Lecture notes: how a nanobody's side chains meet a small DUF2642 domain

The target is a DUF2642 domain-containing protein from unclassified Geomicrobium, a bacterium; DUF marks a domain of unknown function. The binder is a nanobody, a single antibody domain that reaches its target mainly through three loops, CDR1, CDR2 and CDR3. Every structure and outcome below is a structure prediction model's opinion of the interface, not a laboratory measurement. Residues are numbered sequentially along each chain.

Target sequence: MTINVNNINSTSLYQLLASLINENVQITTQFGIVIGAVLEVNSDYVVIQETDGALAFVRFTKIEVITDVIE

Starting nanobody sequence: QVQLVESGGGLVQAGGSLRLSCAASGFTSLILSMGWYRQAPGKEREFVAAIKWFSGRTYYADSVKGRFTISRDNAKNTVYLQMNSLKPEDTAVYYCAVSVGPGVLRESDYDYWGQGTQVTVSS

Co-folded model of the target and the binder:
Amino acid sequence: MTINVNNINSTSLYQLLASLINENVQITTQFGIVIGAVLEVNSDYVVIQETDGALAFVRFTKIEVITDVIE
Amino acid sequence: QVQLVESGGGLVQAGGSLRLSCAASGFTSLILSMGWYRQAPGKEREFVAAIKWFSGRTYYADSVKGRFTISRDNAKNTVYLQMNSLKPEDTAVYYCAVSVGPGVLRESDYDYWGQGTQVTVSS
């Protein structure tokens, strides 16, 4: 399932990402794609743990698309 | 206007099957989870099954695992409960519920509730 972030407000984005904690997602930004598990959700950014263990800090304002990852 | 329209309840013999449906409409917030609860006379309402709307991850009460299957149709905003191998102890009013928040397993996580549909399993 795919969500275009331009179609939702920041409260809905927070709630969606909070519901996905410990689940894998693909986050599309203007600078590229981040794939990993949602580790932590703050008021204006999300922390993604990538498969190599690296942490990506992604501001809500940089997120364009969120897609579920079925492996 | 938020609406939850339940259907599919009824009377069935033990060992039989029923399929419940719940169509959601009128939501302005994202639907994040949908689920089923049930309440038998004289008992507290209990969790049956839930599905996270975005990921499709499912959760079941131990008493229904292997017999009940929750599924969704994203295009119709509809959740289904396929109930197989029904037992008299499955007799209850079944409630559809919707969460617009992040939780899925607690009754308090659900913000909107249907009117309920009766399921009666005769021996």

The site combines helix residues such as S12, Q15, L16, A18, S19 and L20 with strand residues such as M1, I3, E23, I66, T67 and D68. It is therefore largely greasy, with acidic groups nearby. In the starting design, F54 in CDR2 has the broadest contact, touching M1, T2, I3, L16, L20, I66, T67 and D68. Its neighbor W53 meets M1, S55 hydrogen-bonds to E23, and K52 pairs with E23 while hydrogen-bonding to the backbone of S19. In CDR1, L30 rests against I8 and S12, and L32 against Q15 and L16. In CDR3, P102 covers A18 and S19. This design is the first baseline, and a mutant replaces it only when it is predicted to bind better.

1. The first mutation is L30Y, in CDR1. Computed binding goes down, and the baseline stays. In the baseline, the binder's L30 lies against the target's I8 and S12. The model does not settle on a placement for the mutant, so the fate of those contacts cannot be read. Tyrosine is bulkier than leucine and carries a polar hydroxyl, which may suit this spot less well.

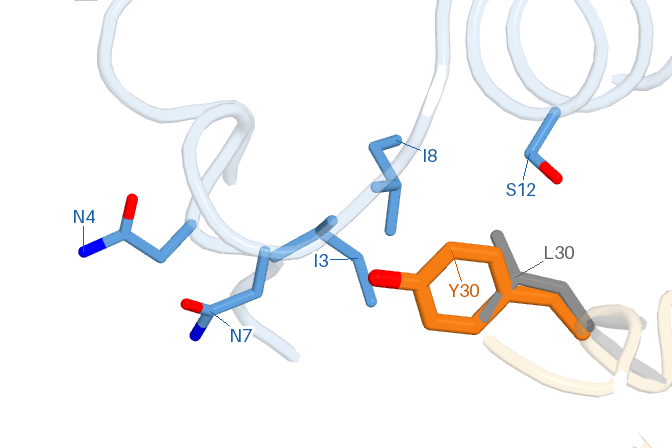
L30Y modelled on the earlier pose, near target residues I3, I8 and S12 (old side chain gray, new one orange, target blue). The close-ups each come from a single predicted structure, whose polar contacts are dashed; the text counts only contacts that most of the models share.

2. The next mutant carries L30T at the same CDR1 position. Predicted affinity falls sharply, and the baseline is unchanged. Again the model offers no dependable pose to compare with leucine's contacts to I8 and S12. Threonine is smaller and more polar than leucine, so a likely reason is that it gives the target less greasy surface to hold.

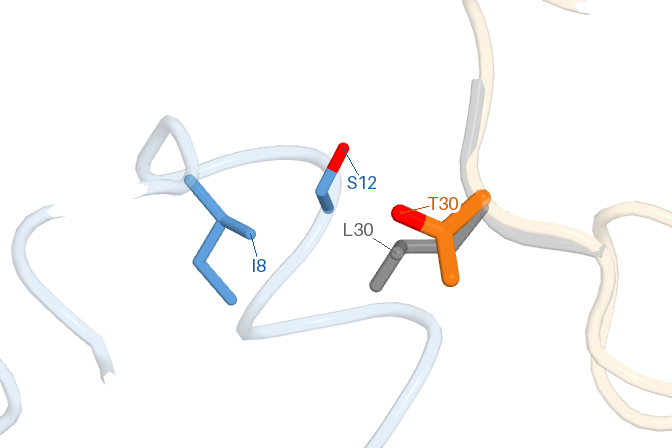
L30T modelled on the earlier pose, with target residues I8 and S12.

3. F54Y changes the central aromatic residue of CDR2. Computed binding drops, so the phenylalanine stays. The baseline's F54 touches eight target residues, among them M1, I3, L16, L20 and I66. Tyrosine keeps the ring but adds a hydroxyl, and placing that polar group among so many greasy neighbors is a plausible cost. The mutant's own placement is too uncertain to confirm it.

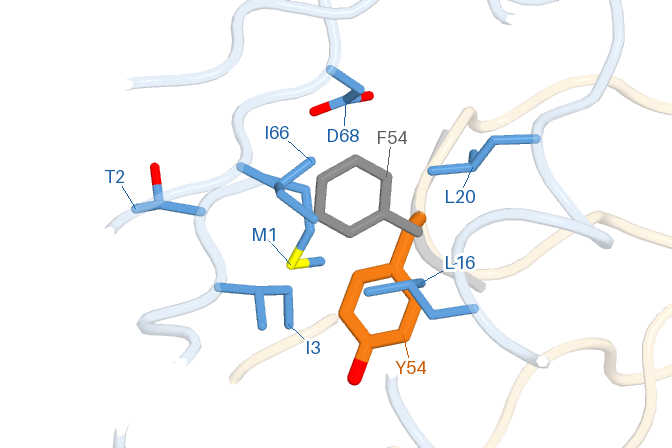
F54Y beside target residues M1, I3, L16, L20 and I66.

4. S55K replaces a small polar CDR2 residue with a long, positively charged one. Predicted affinity rises by a large margin, and this mutant becomes the baseline. S55 makes one hydrogen bond, to E23. K55 instead forms salt bridges with D68 and E71, hydrogen-bonds to the backbone of N24 and V69, and lies against E23 and D68. The surroundings shift too: R57 now pairs with E23 in place of K52, and L30 trades I8 for I3 and L16. The likeliest reason for the gain is charge, since a lysine suits a patch rich in acids.

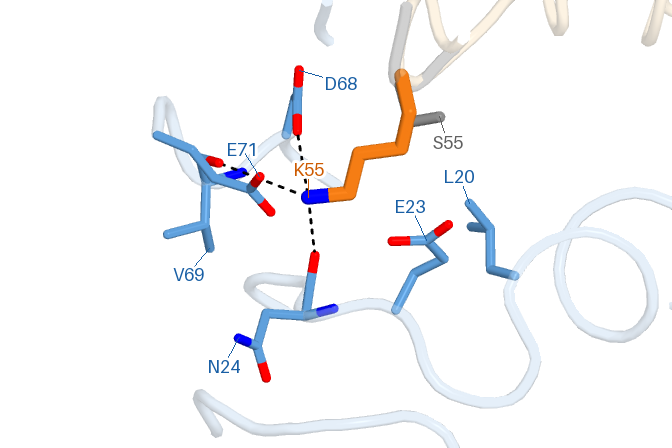
S55K near target residues E23, N24, D68, V69 and E71.

5. This mutant combines L30Y in CDR1 with F54M in CDR2. Computed binding goes down steeply, and the K55 baseline holds. There, L30 meets I3 and L16 while its backbone hydrogen-bonds to S12, and F54 covers M1, I3, L16, L20, I66, T67 and D68. Neither new residue has a trustworthy placement. L30Y alone is also predicted to weaken the starting design, but F54M has no test of its own, so the blame cannot be divided.

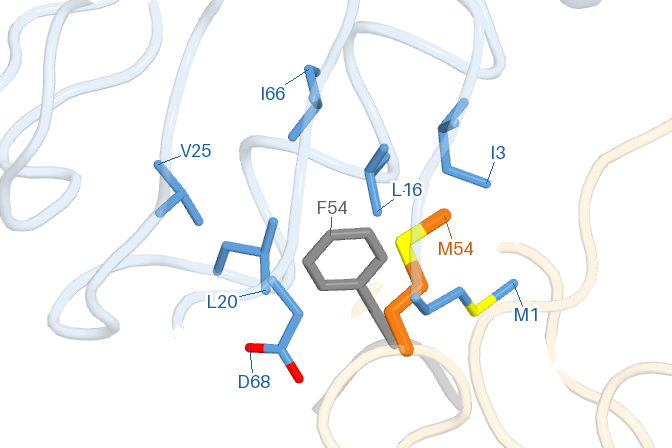
F54M, from the mutant L30Y + F54M, on the earlier pose near target residues M1, I3, L16, L20 and I66.

6. L32W enlarges a CDR1 leucine. Predicted affinity falls a long way, and the baseline keeps L32. That leucine sits against Q15 and L16 on the target's helix. Tryptophan is also greasy but much larger, so lack of room is a reasonable guess. With no reliable pose for the mutant, it remains a guess.

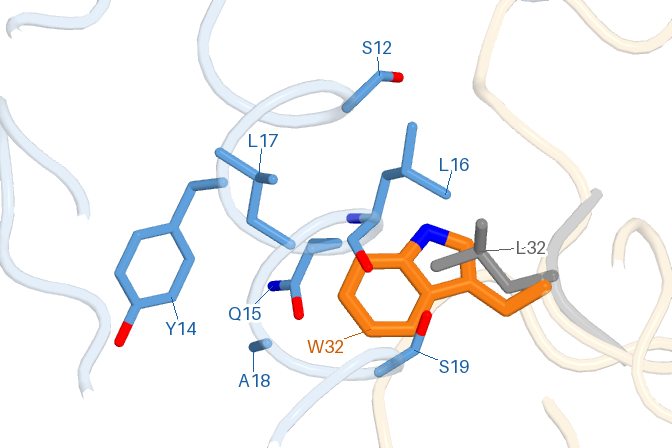
L32W modelled on the earlier pose, near target residues Q15, L16, A18 and S19.

7. S29D + K55S puts an acid into CDR1 and returns position 55 to serine. Computed binding collapses, so the baseline remains. S55 recovers its hydrogen bond to E23, but the salt bridges to D68 and E71 disappear, as do the backbone hydrogen bonds to N24 and V69. K52 again pairs with E23, and R57 no longer does. The S55K mutant already isolates the value of lysine here, so its removal probably explains much of the loss. D29 makes no steady contact, and its own share is unknown.

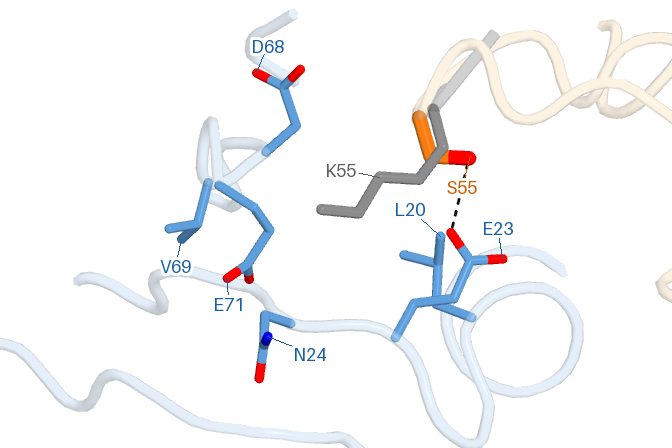
K55S, from the mutant S29D + K55S, near target residues E23, N24, D68, V69 and E71.

8. L30W + F54N alters CDR1 and CDR2 together. Predicted affinity falls heavily, and nothing is carried forward. The baseline's L30 contacts I3 and L16, while F54 spans the greasy group around M1, I3, L16, L20 and I66. Asparagine is small and polar, a poor match for such company, but the pose is unresolved and this mutant cannot separate the two effects.

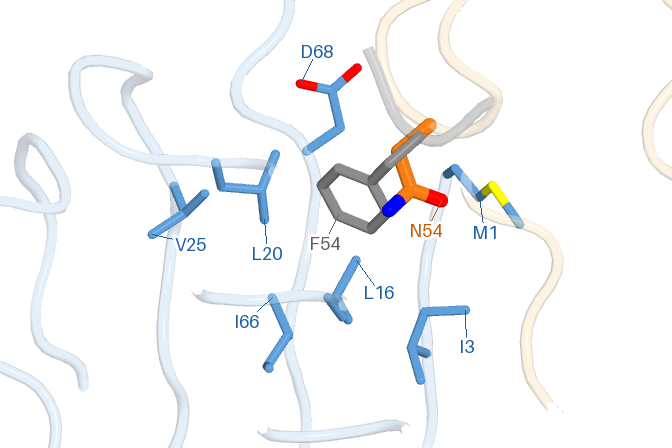
F54N, from the mutant L30W + F54N, on the earlier pose near target residues M1, I3, L16, L20 and I66.

9. S29N is a small change in CDR1, one polar residue for another. Computed binding goes up, and N29 joins K55 in the new baseline. S29 has only a marginal contact with S12, whereas N29 forms a hydrogen bond to the target's N9. K55 also gains contact with L20 and gives up its packing against E23. The longer polar side chain probably helps by reaching a polar partner that serine does not.

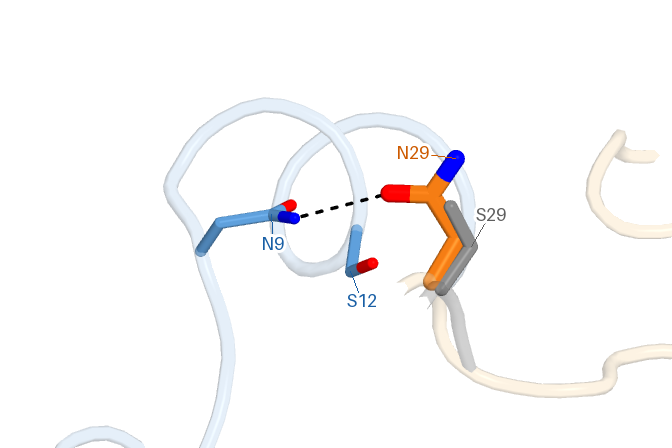
S29N near target residues N9 and S12.

10. V100T changes a CDR3 residue. Predicted affinity stays about level, so the baseline is kept. Both valine and threonine lie at the margin of the interface, with only a slight approach to Q15. A residue with so little contact can plausibly change polarity without much consequence.

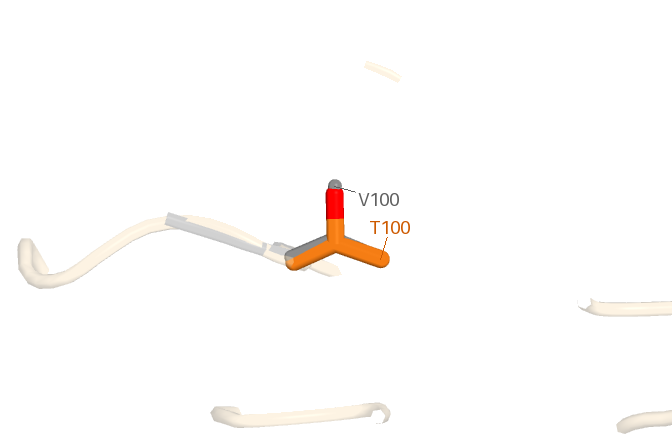
V100T in CDR3, with no target residue close enough to be drawn.

11. R57D + V100L reverses a charge in CDR2 and enlarges the side chain in CDR3. Computed binding drops severely, and the baseline stands. R57 forms a salt bridge with E23; D57 instead places a negative charge close to that negative residue. K52 also loses its hydrogen bond to the backbone of S19, and P102 loses A18. Repulsion between like charges is the likeliest cause, although V100L, which still only grazes Q15, is not tested separately.

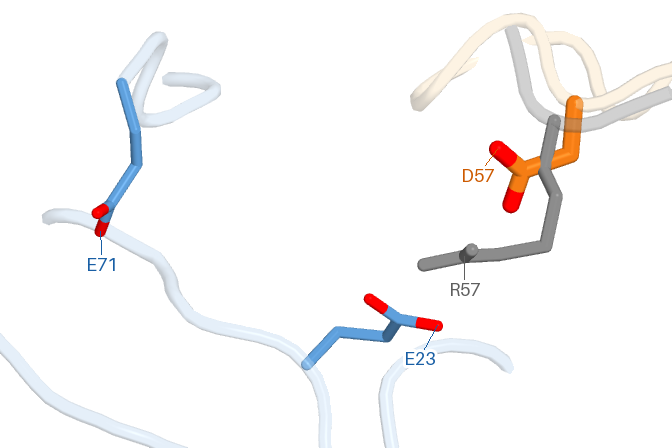
R57D, from the mutant R57D + V100L, near target residues E23 and E71.

12. W53I + V100T pairs a CDR2 mutation with the CDR3 change already seen alone. Predicted affinity improves, and both mutations enter the baseline. Since V100T by itself leaves this same baseline about level, the gain points toward W53I, though the two could act together. The contacts do not explain it: tryptophan and isoleucine both pack against M1, and position 100 still just skirts Q15.

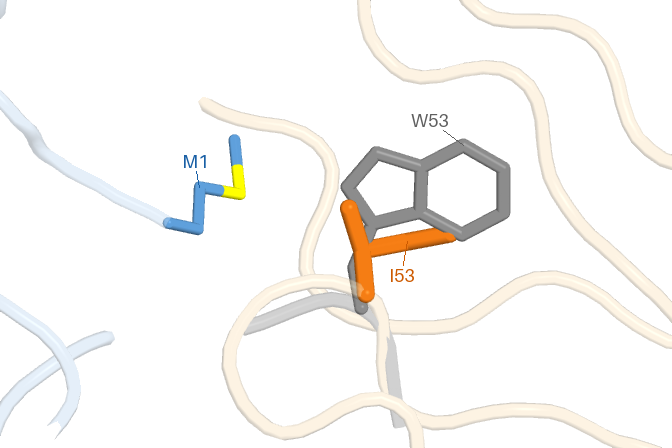
W53I, from the mutant W53I + V100T, near target residue M1.

13. F54L keeps position 54 greasy but removes the ring. Computed binding plunges, and F54 is retained. Here the model does give a readable pose: L54 still touches M1, I3, L20 and D68 but loses L16, I66 and T67. The smaller side chain probably covers too little of the site.

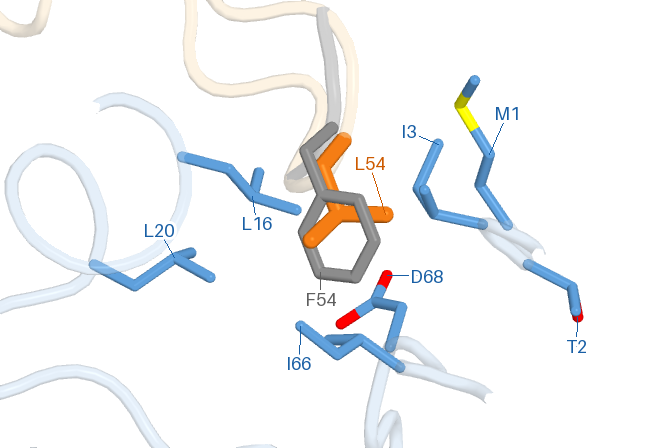
F54L near target residues M1, I3, L16, L20, I66 and D68.

14. F54H retains a ring but makes it polar. Predicted affinity falls far, leaving the baseline as it was. Phenylalanine's neighbors are mainly greasy, including I3, L16, L20 and I66, so histidine's polarity is a likely handicap. Its placement is not resolved.

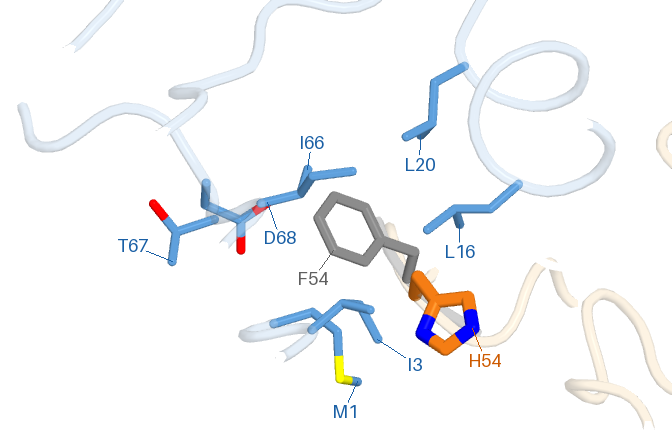
F54H near target residues M1, I3, L16, L20 and I66.

15. F54N now appears alone. Computed binding again sinks by a wide margin, and the baseline is unchanged. This isolates the asparagine from L30W and shows that it is predicted to be damaging by itself in the present baseline. A small polar group in place of a large greasy one is the probable reason, though no pose can be relied on.

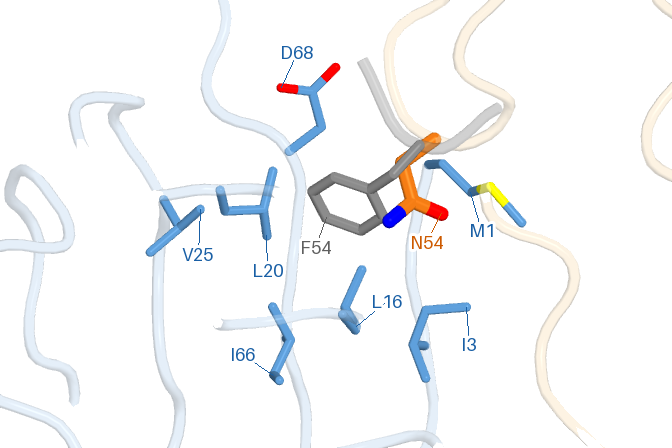
F54N alone, on the earlier pose near target residues M1, I3, L16, L20 and I66.

16. F54G removes nearly the whole side chain. Predicted affinity drops drastically, and phenylalanine stays. Glycine has no side chain with which to replace the contacts to M1, I3, L16, L20, I66, T67 and D68, which likely accounts for the loss, even without a settled pose.

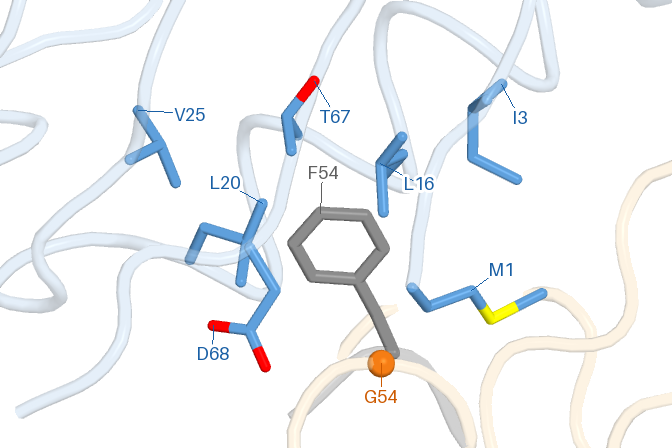
F54G on the earlier pose near target residues M1, I3, L16, L20, T67 and D68.

The best design is the baseline left standing, which carries S29N + W53I + S55K + V100T. Its computed binding is far better than that of the starting design.

Final nanobody sequence: QVQLVESGGGLVQAGGSLRLSCAASGFTNLILSMGWYRQAPGKEREFVAAIKIFKGRTYYADSVKGRFTISRDNAKNTVYLQMNSLKPEDTAVYYCAVSTGPGVLRESDYDYWGQGTQVTVSS

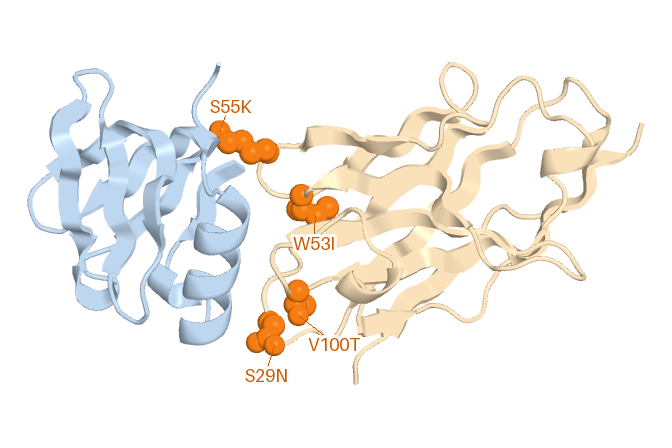
The whole final complex, target pale blue and binder pale orange, with the changed side chains as orange spheres.

What does this target want from a binder? The predictions favor a greasy center with positive charge beside it. Position 54 carries the center and calls for phenylalanine: tyrosine, leucine, histidine, asparagine and glycine each lower computed binding when tried alone, and methionine fails in a pair. Both size and a nonpolar ring seem to matter. Position 55 favors lysine, which can answer D68 and E71. Position 57 appears to favor arginine opposite E23, and an acid there is best avoided, with the caution that R57D is tested only alongside V100L.

In CDR1, leucine is the favored choice at 30, where tyrosine and threonine each do worse, and at 32, where tryptophan does. Position 29 favors asparagine, which can reach N9; aspartate is seen only together with the loss of K55, so its effect stays open. Isoleucine at 53 looks preferable to tryptophan against M1, for reasons the contacts do not reveal. Position 100 tolerates valine or threonine and offers little grip. P102, never mutated here, keeps its contact with A18 and S19 in the final model and is a sensible residue to leave alone.